Researcher: The target is the DhaL domain of D-erythrulose kinase from Mycolicibacterium smegmatis: RLVARAFDAMAEALADAEEELGRIDAVAGDGDHGRGMVKGSSAAREAAASALSEGAGQGSVLNAAGKAWAAKAGGTSGVLWGALLTALGARLGDTGRPDSSVIAAGVRDAYDALIRLGGAAPGDKTMLDAMLPFTEELERRVAQDESWQSAWRAAADVATEAARATADLRPKIGRARPLAERSVGTPDAGATSLALCARTVAD

The starting design is a 90-residue minibinder: SLSPIEQVVEALKSGDPKIAKKLLKLSLDDFKEVGDIFIKELKEKPSISSSIIKSFKENFVSAVEKAKAKDGDKSDVRDVLLAMHFVINN

How does it sit?

Modeller: Every structure and outcome here is predicted, not measured. On binder helix 4, I52, S55, F56 and N59 gather around target A71. On helix 5, D76 and D79 form salt bridges with target R175, and D79 hydrogen-bonds to target T76. Binder L82, A83, F86 and V87 cover a patch including target K67, A70, V79, G82 and A83.

Researcher: What does A20S+V80T+F86I do to the binder?

Modeller: It brings a large predicted gain, becoming the best design so far. Binder F86 spanned target A70, G82, A83 and T86; I86 rests on target V79 and A83. A compact, branched hydrophobe may suit these small residues, though the swaps share the credit. Binder S20 now grazes target L117 and G118, while T80 loses valine's faint touch on target G74.

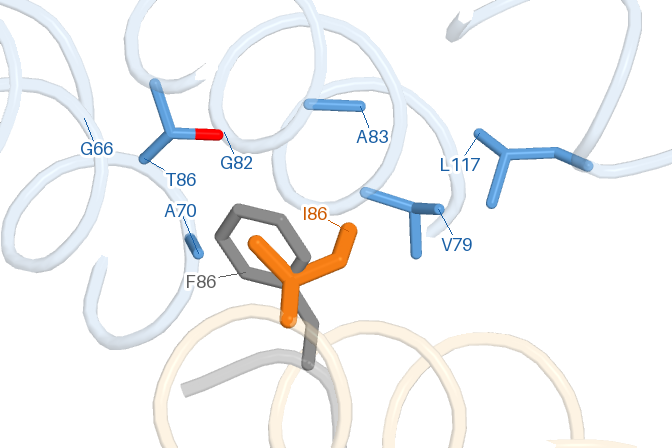
F86I near target V79 and A83, with the old side chain gray, the new orange and target residues blue. Each close-up shows one of several predicted models, with close polar atoms joined by dashes; the text goes by what most predictions agree on, which may be fewer bonds.

Researcher: From there, S55A+E65G+I86F?

Modeller: That comes out far behind in the prediction. No reliable placement emerges, so contacts cannot explain it. Glycine may weaken binder helix 4, and the restored ring may fit less well than isoleucine.

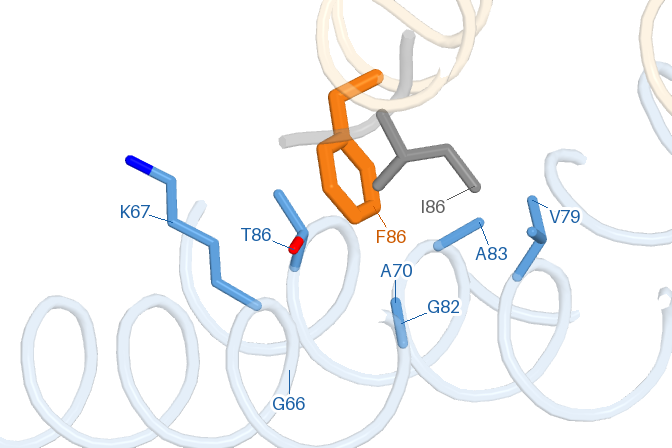
I86F beside target A70, V79, G82, A83 and T86.

Researcher: And P17F+K43E+H85F?

Modeller: Predicted affinity is higher, making this the best design so far. On binder helix 2, P17 only skimmed target G118 and G119; F17 lies against target R116, and binder S20 gains a hydrogen bond to the target's L117 backbone. A ring against arginine's long side chain plausibly extends the interface. The other swaps make no lasting contact but could contribute.

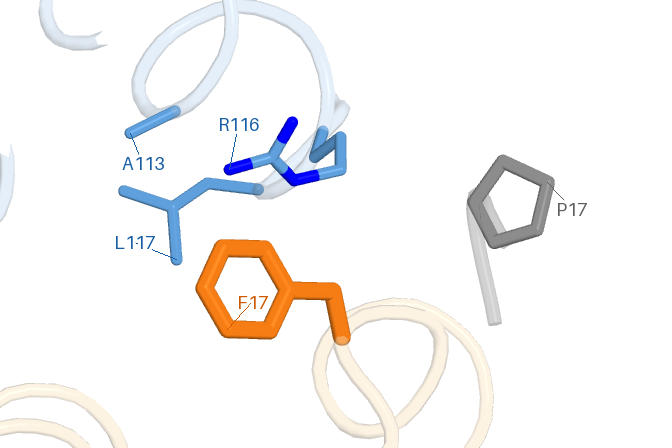
P17F near target A113, R116 and L117, with the old binder overlaid on the new pose.

Researcher: What about K21E+E58Q+V61K?

Modeller: It is predicted to impair binding. None of these positions holds contact with the target, before or after, so the cause is unclear. Elsewhere, binder I52 leaves target K67, and binder D76 approaches the similarly charged target D30.

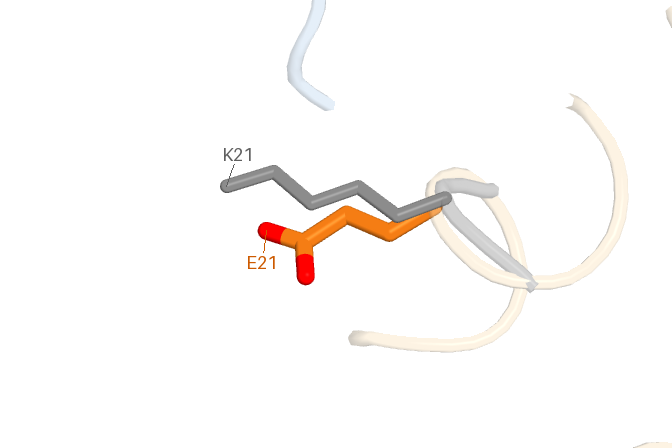
K21E, with no target residue close enough to draw.

Researcher: S20Y+I52E+K66H?

Modeller: Predicted binding is essentially unchanged, and the swaps are not kept. Binder Y20 trades serine's hydrogen bond for contact with target G118 and G119. Binder E52 keeps target A71 but loses K67, and H66 brushes target R175 instead of D30. Gains and losses may cancel.

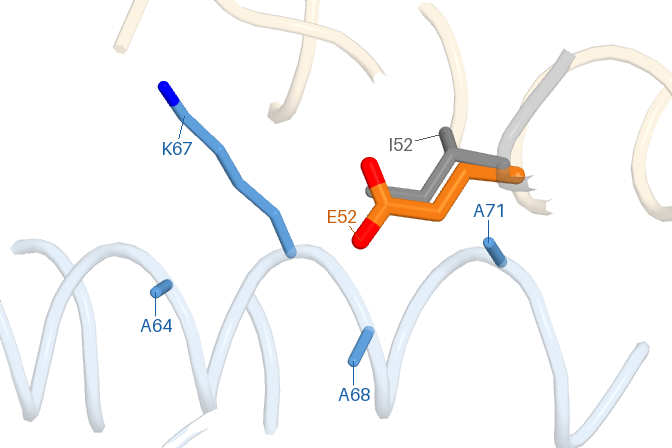
I52E beside target K67 and A71.

Researcher: How does S55A+F85H+I86L fare?

Modeller: It comes out behind in the prediction. Binder A55 adds target K72, and position 85 stays off the interface. Leucine at 86 shifts from target V79 to G82, and binder L82 loses that valine too, suggesting that shape matters even between similar hydrophobes.

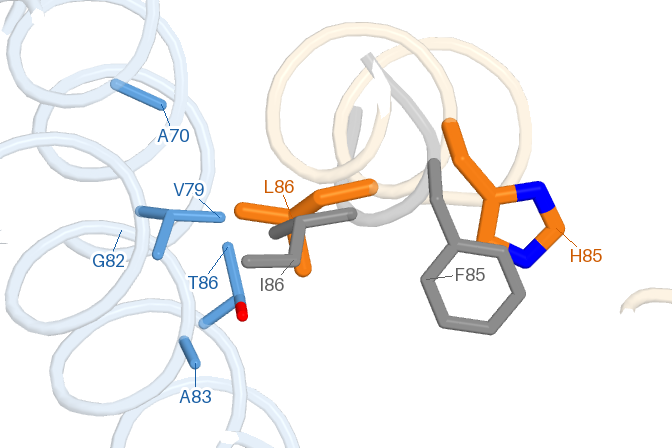
I86L and F85H, with target V79, G82 and A83.

Researcher: S20H+S55I+N90Y?

Modeller: The predicted loss is large. Binder H20 hydrogen-bonds to the backbone of target R116 instead of L117, and binder I55 adds target K72. The terminal Y90 loses a backbone hydrogen bond to target K67, while binder I52 and I86 lose target K67 and V79, respectively. The added bulk may unsettle the fit.

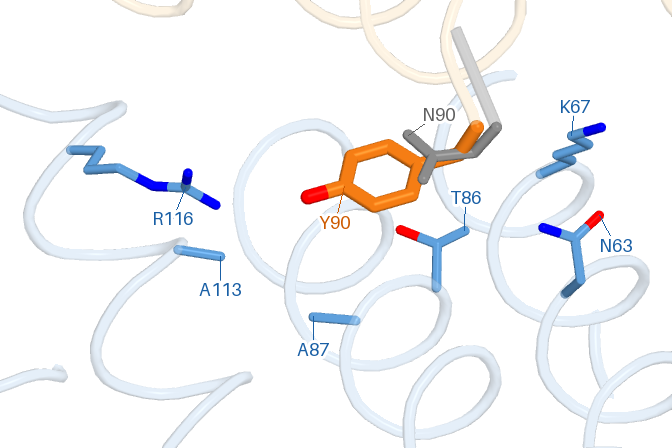
N90Y near target N63, K67 and T86.

Researcher: What happens with S55Y+D79Y+I86W?

Modeller: Predicted affinity is much lower. Binder Y55 and W86 reach more of the target, but Y79 forfeits aspartate's hydrogen bonds to target T76, and binder S20 loses its bond to target L117. Broader contact apparently cannot replace well-placed polar groups.

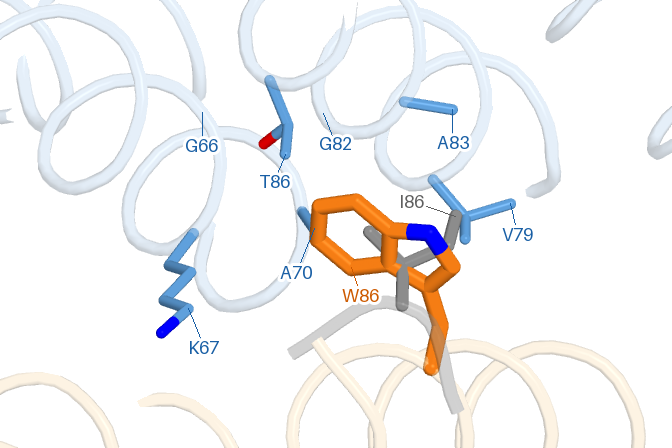
I86W among target K67, A70, V79, G82, A83 and T86.

Researcher: And D79H+I86E+N90Q?

Modeller: It is predicted to diminish binding sharply. Binder H79 still hydrogen-bonds to target T76, but E86 abandons target V79 and A83 for a salt bridge with target R116, which binder F17 loses. Binder Q90 retains only target N63. The new charge pair probably repays little of the lost nonpolar contact.

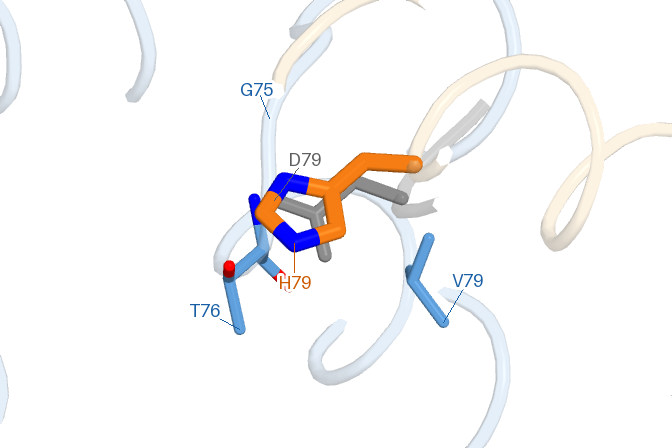
D79H beside target G75, T76 and V79.

Researcher: I52E+T80V+I86N?

Modeller: This design falls far behind in the prediction. Binder N86 hydrogen-bonds to target T86 but releases target V79; an amide seems a poor substitute for a hydrophobe here. Binder E52 loses target K67, V80 skims target G74, and D79 loses its bond to the target's T76 backbone.

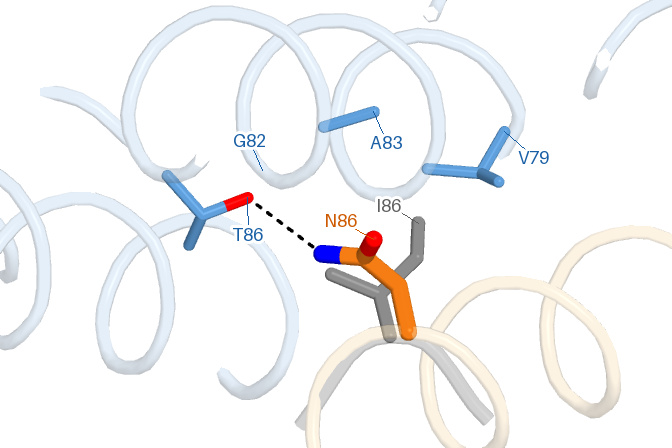
I86N near target V79, A83 and T86.

Researcher: What about F17P+A69G+I86F?

Modeller: It gives a large predicted loss. Binder P17 gives up target R116, and S20's hydrogen bond disappears, so the ring at 17 may help position helix 2. Binder F86 exchanges target V79 for G82 and T86. Position 69 stays out of contact.

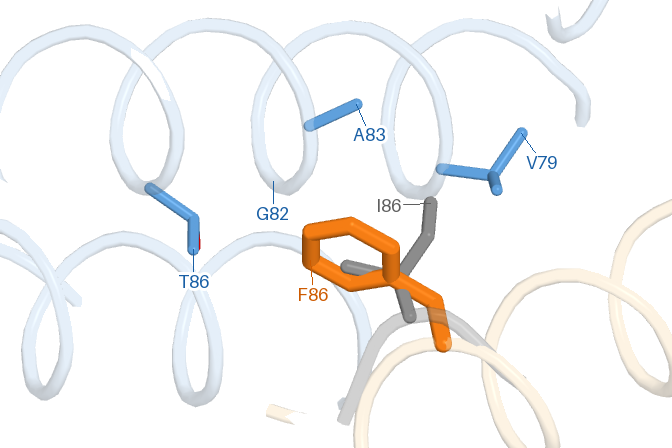
I86F with target V79, G82, A83 and T86.

Researcher: D79L+A83L+I86L?

Modeller: Binding is predicted to be greatly impaired. The complex has no trustworthy arrangement, so I can only infer why: leucine's side chain cannot reproduce binder D79's hydrogen bonds, and enlarging binder A83 may crowd target A70.

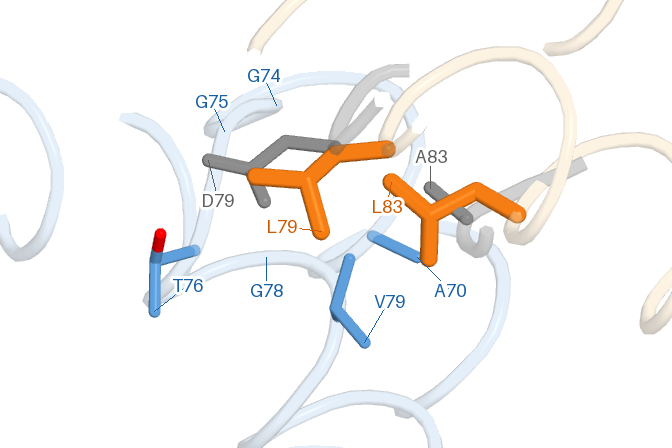
D79L and A83L near target A70, T76 and V79.

Researcher: How about F56L+N59Y+N90H?

Modeller: Predicted affinity is far lower. Binder L56 keeps target A71 but no longer reaches A70, and Y59 moves the hydrogen bond from the backbone of target A71 to K72. Binder H90 loses the bond to target K67. The original helix 4 residues may enclose the small target alanines better.

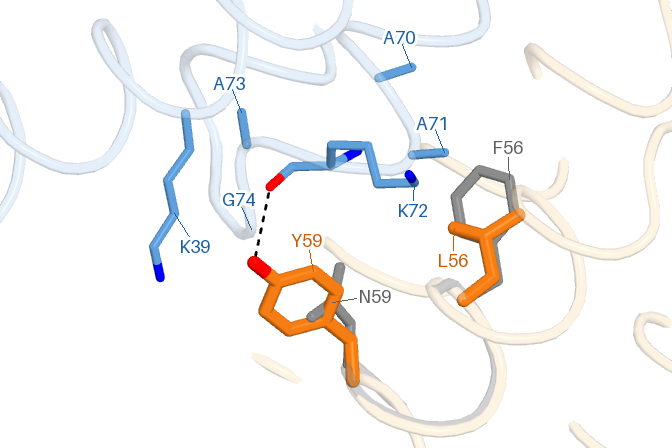
N59Y and F56L around target A70, A71 and K72.

Researcher: A11S+L82K+I86N?

Modeller: That lands far behind in the prediction. Binder K82 keeps target V79 and adds a hydrogen bond to the target's L117 backbone, which binder S20 loses. Binder N86 merely grazes target A83 and L117, again suggesting that 86 needs a hydrophobe. Position 11 remains off the interface.

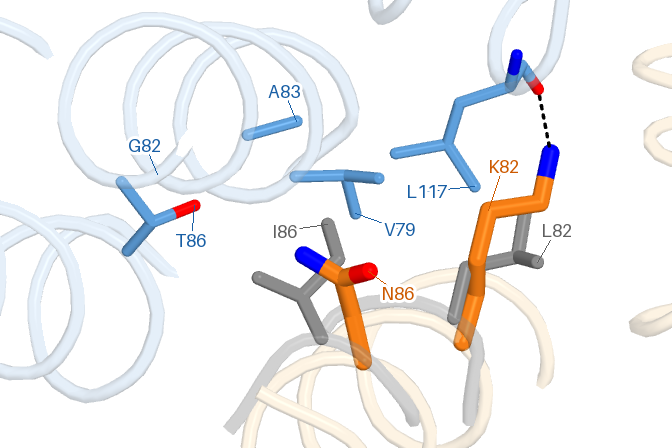
I86N and L82K near target V79, A83 and L117.

Researcher: And K22L+L24K+S55A?

Modeller: It is predicted to boost binding slightly and becomes the best design so far. Binder A55 meets target K72 as well as A71, and I86 shifts from target V79 to G82. Positions 22 and 24 make no lasting contact. S55A also appeared in losing designs, so its contribution is uncertain.

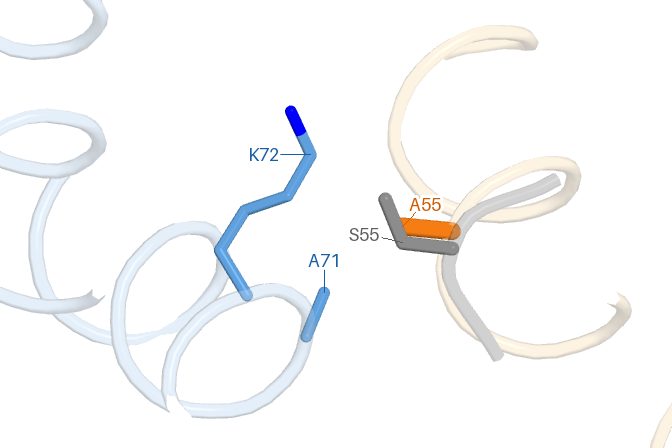
S55A beside target A71 and K72.

Researcher: S20M+V87D+N90T?

Modeller: A large predicted loss follows. Binder M20 touches target L117 without serine's hydrogen bond, while T90 preserves asparagine's contacts. Binder D87 stays against target K67 but forms no salt bridge, so it may shed water without compensation.

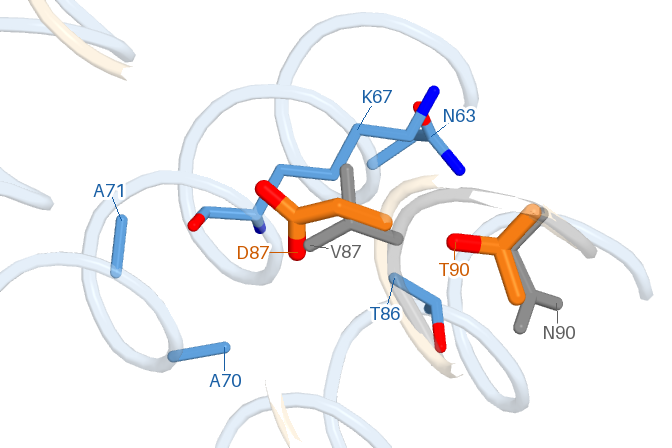
N90T and V87D near target N63, K67 and T86.

Researcher: What does I52Y+F56V+S75Q do?

Modeller: It is predicted to impair binding severely. Binder Y52 leaves target A71 for A64 and A68, V56 loses target A70, and Q75 touches target R175 without serine's hydrogen bond. Poorer coverage of target A70 and A71 is a plausible cause.

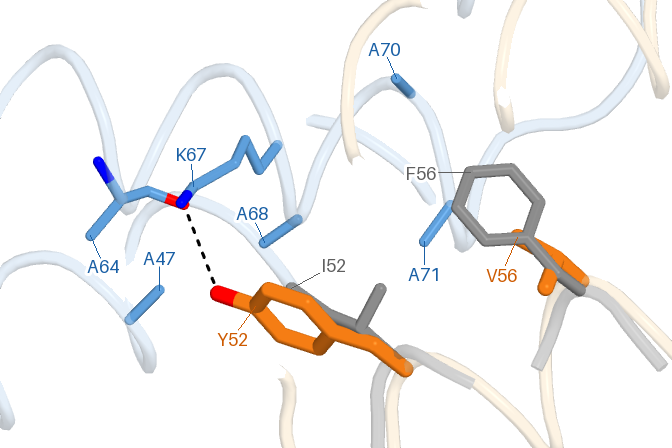
I52Y and F56V near target A64, A68, A70 and A71.

Researcher: I5K+K24L+A69G?

Modeller: Predicted affinity is about the same, so these swaps are dropped. None of the positions engages the target, before or after. Salt bridges appear from binder K66 to target D30 and binder D79 to target R175, without evident benefit.

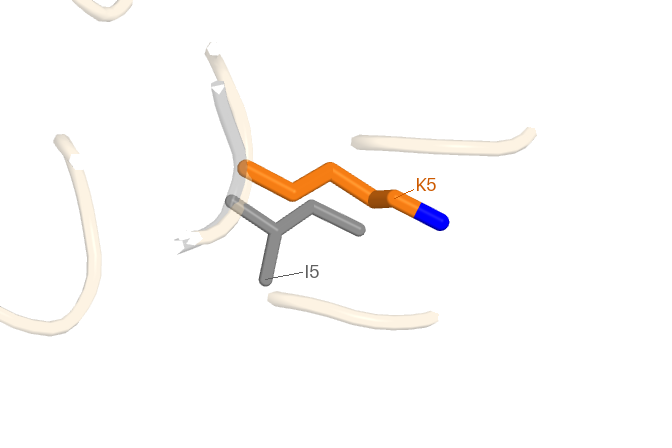
I5K, with no target residue near enough to show.

Researcher: Which design is best overall?

Modeller: The one carrying P17F+A20S+K22L+L24K+K43E+S55A+V80T+H85F+F86I, a large predicted gain over the start, with a confidently modelled interface: SLSPIEQVVEALKSGDFKISKLLKKLSLDDFKEVGDIFIKELEEKPSISSSIIKAFKENFVSAVEKAKAKDGDKSDVRDTLLAMFIVINN

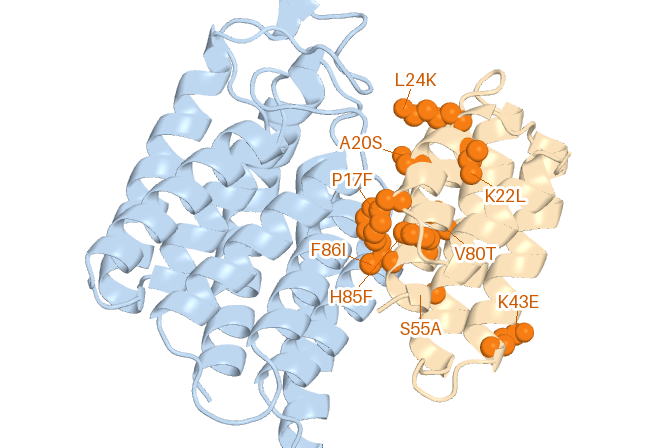
The final complex, with the target pale blue, the binder pale orange and side chains changed from the start as orange spheres.

Researcher: What does this target want from a binder?

Modeller: The predictions favor closely fitted nonpolar side chains over the target's small helical residues: binder I52 and F56 around target A71, and L82, a small A83, I86 and V87 along helix 5. They also favor binder F17 against target R116, and short polar groups that hydrogen-bond: S20 to target L117, N59 to target A71, D79 to target T76, and S75, beside the acidic D76, to target R175.

They disfavor polar or aromatic residues at binder position 86, smaller side chains at 56, bulky replacements at 79 and an acid at 87. Since the swaps came in groups, each preference is an inference, and the one for isoleucine at 86 has the broadest support.